# Substitutions in a minibinder against a thermonuclease family protein

An isoleucine lies on a helix of the target, a thermonuclease family protein, with leucine and alanine nearby and polar side chains around them. A 66-residue minibinder sets two helices against this surface.

Target sequence: MTDETDLYFYKATVRRVVDGDTVDLDVDLGMKCHVHERIRFNNFDAPETYGVKKDSEEYQRGLAAKIELQTLLPVGREVFVKTFKDKTGKYGRYIAQIFTGGINVGEFMVSSGHEK

Starting binder: SREELEKLIKRLRNIARFIRIFSRYLKEQGEEYDPEFTKEVRKQLKLNKRNYRKTKREIEEAEEQL

Folding the sequences together gives this model.
Amino acid sequence: MTDETDLYFYKATVRRVVDGDTVDLDVDLGMKCHVHERIRFNNFDAPETYGVKKDSEEYQRGLAAKIELQTLLPVGREVFVKTFKDKTGKYGRYIAQIFTGGINVGEFMVSSGHEK
Amino acid sequence: SREELEKLIKRLRNIARFIRIFSRYLKEQGEEYDPEFTKEVRKQLKLNKRNYRKTKREIEEAEEQL
């Protein structure tokens, strides 16, 4: 049984937070193999900062979400990422969940009021 | 109207919250860490402070109409 929700679970290191729901990771594939991947959460959708007026509440909420995510995922932090088989978004981002310190980061962002 | 006044007060609270969030980021995070984002946060903090003053004046005007 190849349930796509459980197939791929990797250790990774945070390279940078791109925006409120997108993170660049250095993913450890094992066998001395690392890849750099851009990850979007499958379980959290941040307010938009692209294509919205910069004086809007949505823009402000998007900046606040990025700030909170950077606090959770500072550069260099080790995380676990659960990716889904062959799932890349329209823009070449992998769809995934991220875990650190026993916390599902996407769920934490939702419960903290950062969902769109 | 009282309904308009309540909406303005809620807006002021939201602006104040963003001022606190952005100010804390600027205090704790260095420009070296994420310089383009830090520049944007600084711009937005200035905008929020301006909008705070504007909204406070609008609240005062709405209160005078009651």
């Amino acid at each position: 049984m190849t349930d796509e929700t459980d197939l791929y679970f990797y250790k990774a290191t945070v390279r940078r937070v791109v925006d409120g729901d997108t993170v660049d990771l250095d993913v450890d594939l094992g066998m001395k193999c690392h890849v750099h991947e851009r990850i979007r959460f499958n379980n959290f959708d941040a307010p938009e900062t692209y294509g919205v007026k910069k004086d809007s509440e949505e823009y402000q909420r998007g900046l606040a979400a990025k700030i909170e995510l950077q606090t959770l995922l500072p550069v260099g932090r080790e995380v676990f990422v659960k990716t889904f088989k062959d799932k890349t978004g329209k823009y070449g981002r992998y769809i995934a969940q991220i875990f650190t310190g026993g916390i599902n980061v996407g769920e934490f962002m939702v419960s903290s009021g950062h969902e769109k | 109207s009282r309904e308009e006044l309540e909406k303005l007060i809620k807006r002021l609270r939201n602006i104040a919250r963003f001022i606190r969030i952005f100010s804390r980021y600027l205090k704790e995070q260095g420009e070296e860490y994420d310089p383009e984002f830090t520049k944007e946060v600084r711009k937005q903090l200035k905008l929020n402070k301006r909008n705070y003053r504007k909204t406070k004046r609008e609240i005062e005007e709405a209160e005078e109409q009651l």

All structures and outcomes are computed, not measured, so binding changes reflect how a model rates each interface. Each candidate is compared with the working design, the best so far, and substitutions always refer to the binder.

## 1. F18L and Q44I

Problem: What happens with F18L in helix 1 and Q44I in helix 2?

Solution: The pair is predicted to bind more weakly. F18 lay against target E57, Q60 and R61, whereas leucine only grazes Q60 and A64. Isoleucine cannot make Q44's hydrogen bonds to target Q60 and the K54 backbone. Either loss could contribute.

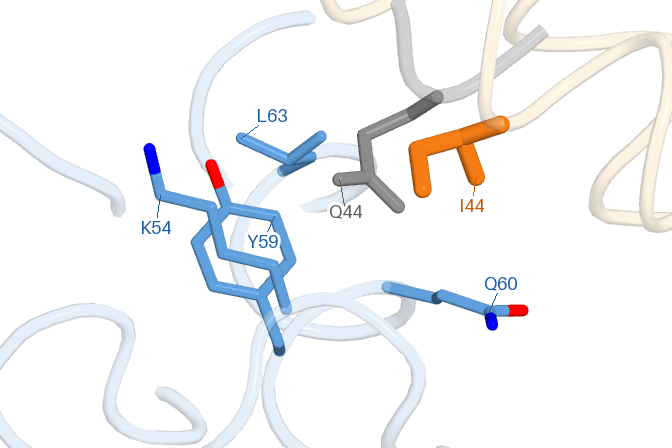
Q44I beside target K54, Y59, Q60 and L63, with the old side chain gray, the new one orange and target residues blue. Only one of the repeated predictions is pictured each time, with dashes for its possible hydrogen bonds; the text follows the consensus of the predictions, so the two can differ.

## 2. Q44V

Problem: How does Q44V fare alone?

Solution: Computed binding is about level. Valine gives up the hydrogen bonds but rests against target Q60 and L63, so nonpolar contact may compensate.

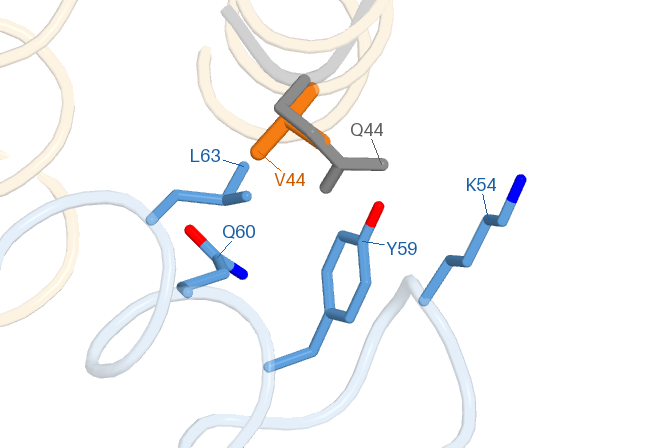
Q44V with target K54, Y59, Q60 and L63.

## 3. F18W and E40Y

Problem: What do the larger rings of F18W and E40Y bring?

Solution: The score hardly moves. Tryptophan keeps F18's partners and adds target A64. In helix 2, tyrosine retains E40's hydrogen bond to target Y59 and touches L63. The bulk is accommodated without evident benefit.

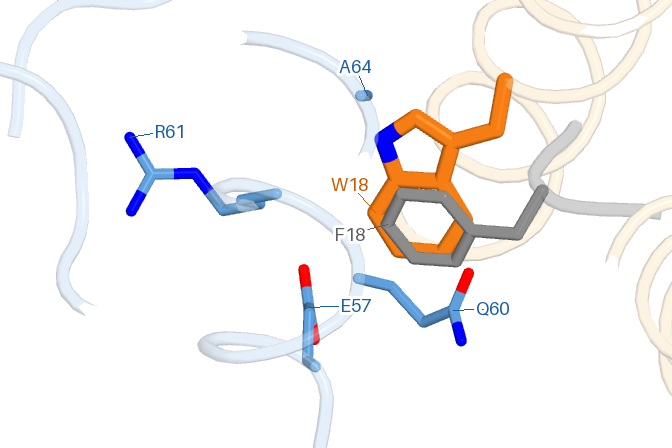
F18W with target E57, Q60, R61 and A64.

## 4. F22I and L47F

Problem: What follows from F22I in helix 1 with L47F in helix 2?

Solution: Computed binding goes down. F22 spanned target Q60, L63 and I67, while isoleucine just brushes I67. Position 47 meets target D55 either way, making lost hydrophobic coverage at 22 the likelier cause.

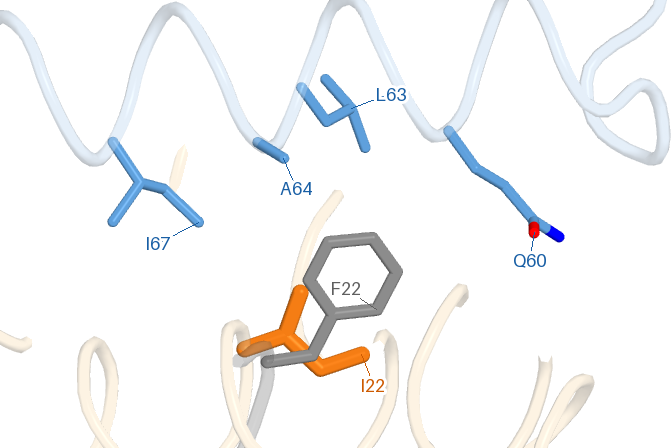
F22I with target Q60, L63, A64 and I67.

## 5. Y25F and F37Y

Problem: Y25F removes a hydroxyl from helix 1, and F37Y adds one to helix 2. What results?

Solution: This candidate is inferior by the score. Both rings stay on target I67, and Y37 gains a hydrogen bond to target Q70, but binder D34 loses its salt bridge to target K66. The contacts give no clear explanation.

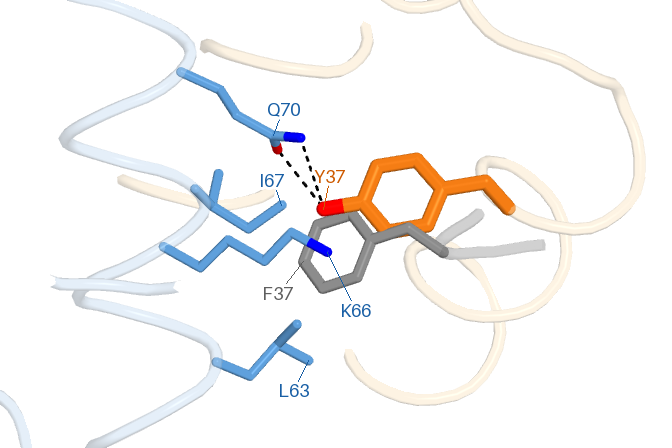
F37Y with target L63, K66, I67 and Q70.

## 6. I21V

Problem: What does trimming helix 1 with I21V do?

Solution: It is predicted to stabilize the complex, and it joins the working design. Valine touches target A64 and I67, just as isoleucine did. A smaller hydrophobic group may fit more comfortably, though the contacts do not show why.

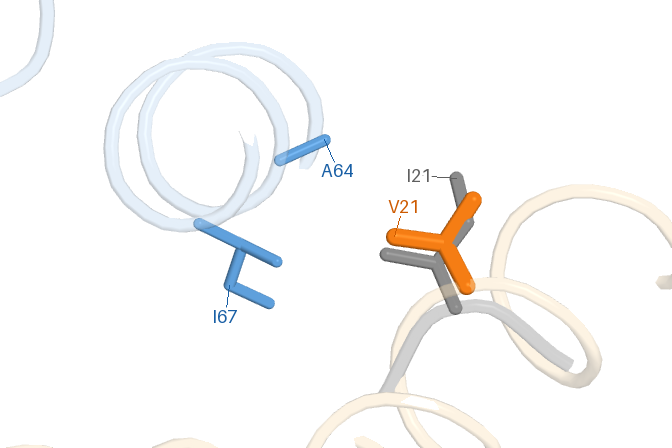
I21V with target A64 and I67.

## 7. N14Y and D34R

Problem: How do N14Y in helix 1 and D34R in the loop affect binding?

Solution: Computed binding falls sharply. Tyrosine trades N14's hydrogen bond to target E57 for one to R61. Arginine loses D34's salt bridge to target K66 and hydrogen bond to Q70, finding no lasting partner. Repulsion from K66 is plausible, but neither substitution is isolated.

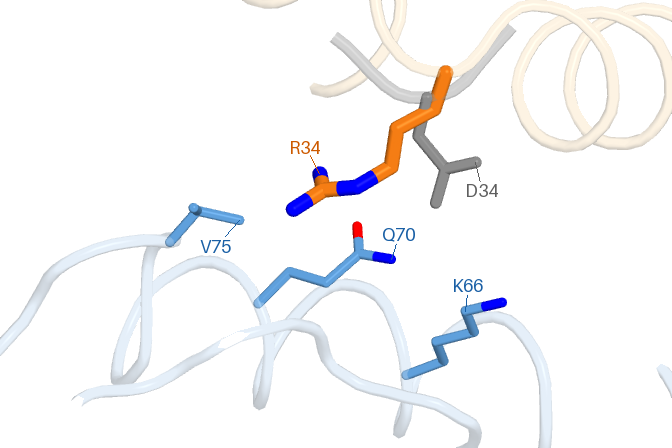
D34R with target K66, Q70 and V75.

## 8. F22M and E40D

Problem: What comes of combining F22M with E40D?

Solution: The candidate is predicted to bind far more weakly. Methionine keeps target L63 but loses Q60 and I67. Aspartate still hydrogen-bonds to target Y59 and adds a salt bridge to K54. Suspicion again falls on losing the broad ring at 22.

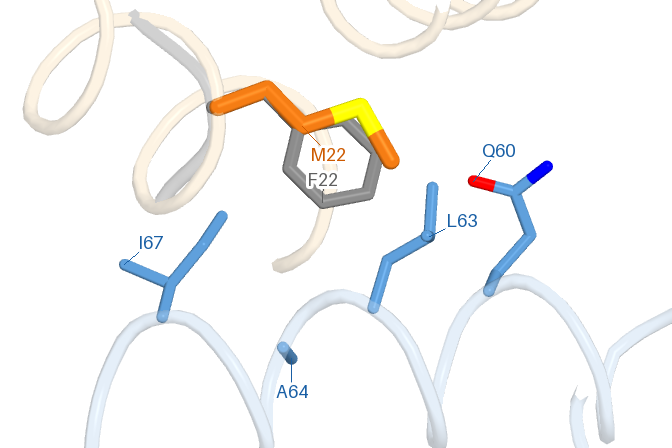
F22M with target Q60, L63, A64 and I67.

## 9. V41N

Problem: Binder V41, in helix 2, lightly touches target I67. What does V41N do?

Solution: It is predicted to destabilize the complex greatly, and the binder cannot be placed reliably. An amide may be costly to bury beside I67, and asparagine also suits helices poorly.

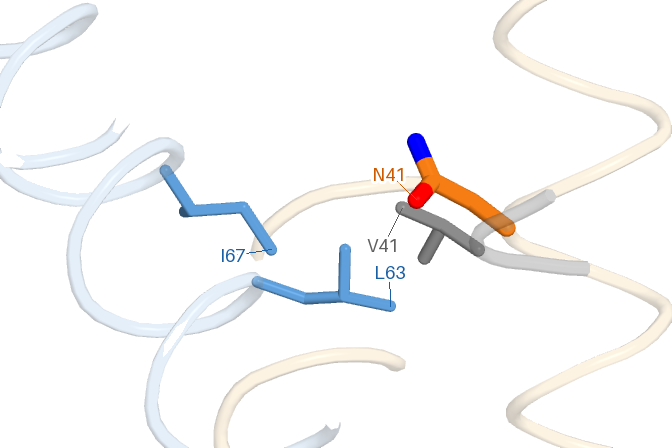
V41N laid onto the earlier design's pose, with target L63 and I67.

## 10. Y33F

Problem: Does Y33F in the loop matter?

Solution: Predicted binding is essentially unchanged. Tyrosine skimmed target Q70, P74 and V75, while phenylalanine settles against Q70. The hydroxyl appears dispensable.

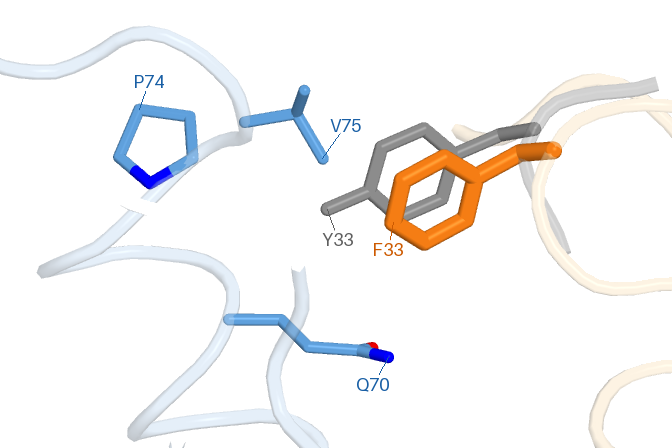
Y33F with target Q70, P74 and V75.

## 11. E6R

Problem: What does the charge reversal E6R do in helix 1?

Solution: The score stays about the same. Neither side chain has a consistent target partner, which probably explains the tolerance.

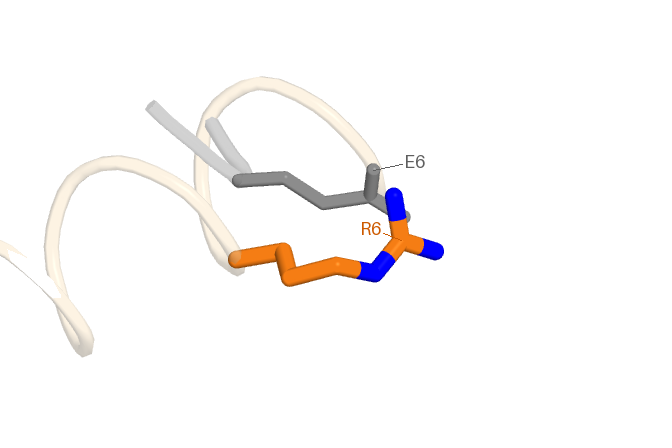
E6R, with no target residue near enough to draw.

## 12. K46A and E58Q

Problem: K46A and E58Q remove opposite charges from helix 2. What is the effect?

Solution: Computed binding holds steady. Neither position engages the target before or after, and the net charge is preserved.

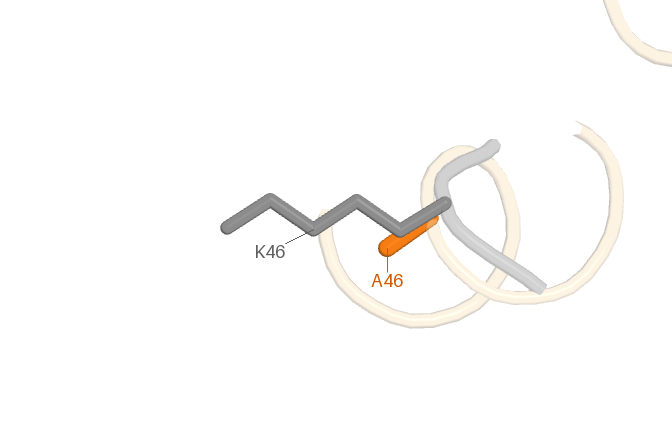
K46A, with no target residue near enough to draw.

## 13. F18V and E40D

Problem: How does F18V fare together with E40D?

Solution: The pair is predicted to bind more tightly, and both substitutions enter the working design. Valine leaves target E57, keeps Q60 and R61, and adds A64. Aspartate exchanges the Y59 hydrogen bond for a salt bridge to target K54. Binder R17 gains hydrogen bonds to the backbone of target S112 and G113, while binder D34 releases K66 and Q70.

A smaller residue 18 may let helix 1 settle differently. Credit cannot be divided, but the gain suggests that F22M was the main liability in candidate 8.

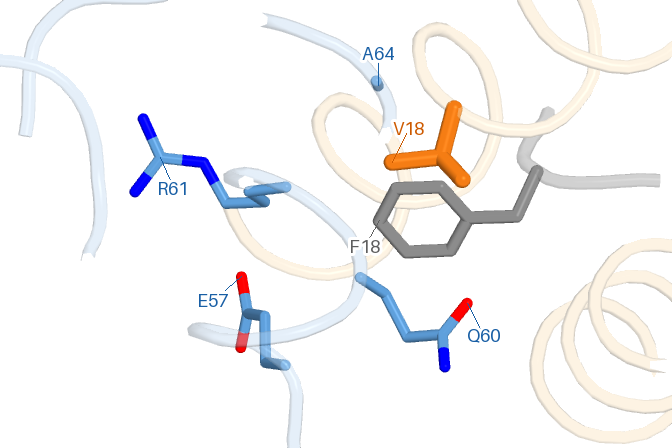
F18V with target E57, Q60, R61 and A64.

## 14. F37I

Problem: What happens when F37I replaces a ring with a branched chain?

Solution: Computed binding drops steeply. F37 covered target L63 and I67, whereas isoleucine only grazes Q70. Binder V41 also loses I67, and D40 its salt bridge. Hydrophobicity alone seems insufficient without the ring's reach.

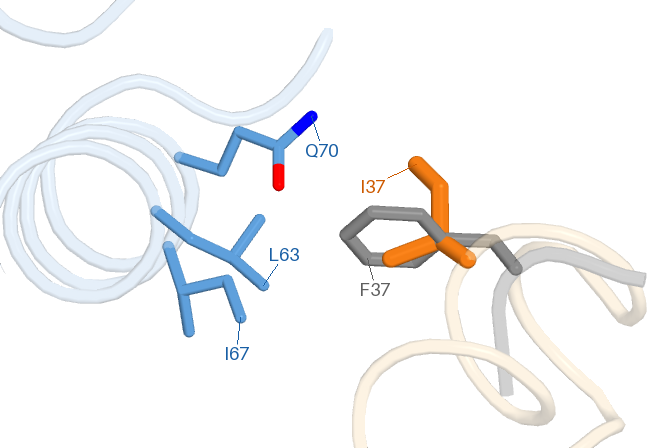
F37I with target L63, I67 and Q70.

## 15. Q44T and L47H

Problem: What do Q44T and L47H do in helix 2?

Solution: The result is far inferior by the score. Threonine touches target Q60 but loses the hydrogen bond to it and the contact with L63. Histidine leaves target D55, and the D40 salt bridge disappears. Since valine was tolerated at 44 earlier, the missing hydrogen bond alone is an unlikely explanation.

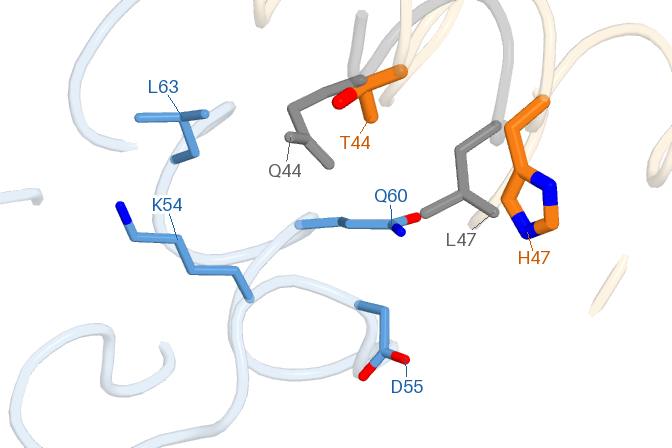
Q44T and L47H with target K54, D55, Q60 and L63.

## 16. R17Y and Q44E

Problem: How does the complex respond to R17Y with Q44E?

Solution: Predicted binding is much weaker, with no trustworthy placement of the binder. Tyrosine removes the arginine that hydrogen-bonded to the target backbone at S112 and G113. Glutamate would put a charge where Q44 met target Q60 and L63. Either could be responsible.

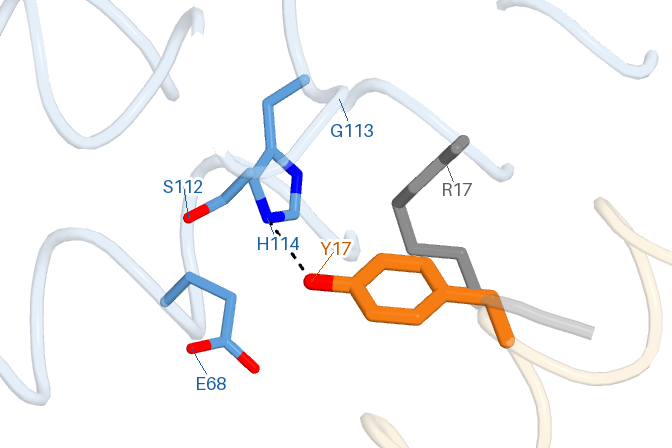
R17Y with target E68, S112, G113 and H114.

## 17. R11I and Y25F

Problem: What follows from R11I and Y25F in helix 1?

Solution: The pair is predicted to destabilize the complex. Isoleucine loses R11's faint contact with target E57, while residue 25 stays on I67. Both Y25F candidates have declined, hinting that the hydroxyl helps, though it is never tested alone and the contacts show no role for it.

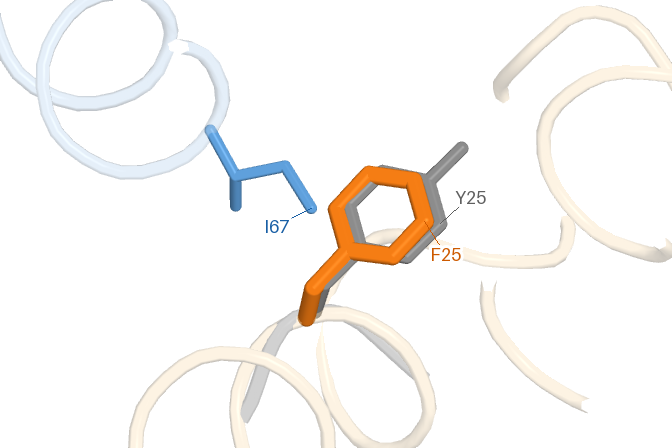
Y25F with target I67.

## 18. N14K

Problem: Binder N14 lies between target E57 and R61. What does N14K do?

Solution: Computed binding goes down substantially. Asparagine hydrogen-bonded to E57 and rested against R61. Lysine loses that bond and brings positive charge close to R61, a likely repulsion. Binder R11 gains a salt bridge to E57, but D40 loses its own to K54.

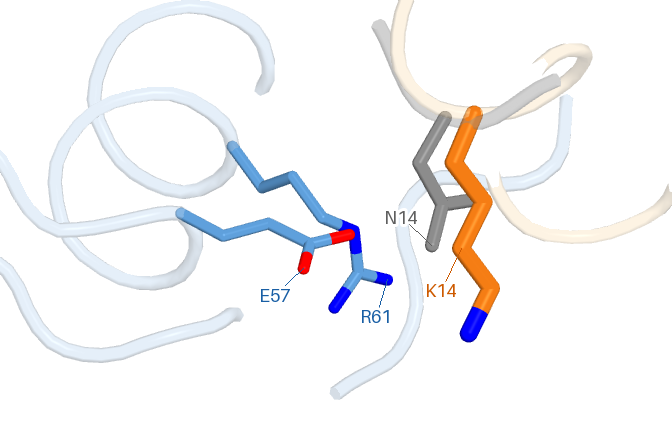
N14K with target E57 and R61.

## The resulting design

Candidate 13 is the best overall. It carries F18V, I21V and E40D, has a confidently modelled interface, and is predicted to bind more tightly than the start.

Final binder: SREELEKLIKRLRNIARVIRVFSRYLKEQGEEYDPEFTKDVRKQLKLNKRNYRKTKREIEEAEEQL

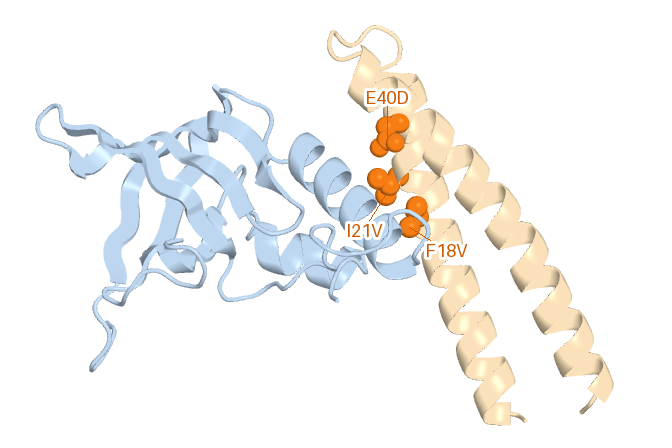
The final complex, with the target pale blue, the binder pale orange and side chains that differ from the start as orange spheres.

## What this target wants

The predictions favor hydrophobic coverage of target L63, A64 and I67. Binder F22 and F37 supply broad rings, supported by Y25 and V41. Valine suits position 21, and also 18 when paired with D40.

Around this patch, the favored design places neutral N14 by target E57 and R61, R17 by the S112 and G113 backbone, R24 by E68, and D40 by K54. Binder Q44 and N48 hydrogen-bond to target Q60, and L47 rests on D55. Several of these preferences are untested individually.

The predictions argue against replacing the rings at 22 or 37 with nonaromatic chains, putting asparagine at 41, or placing lysine at 14. Positions 6, 46 and 58 appear to tolerate change.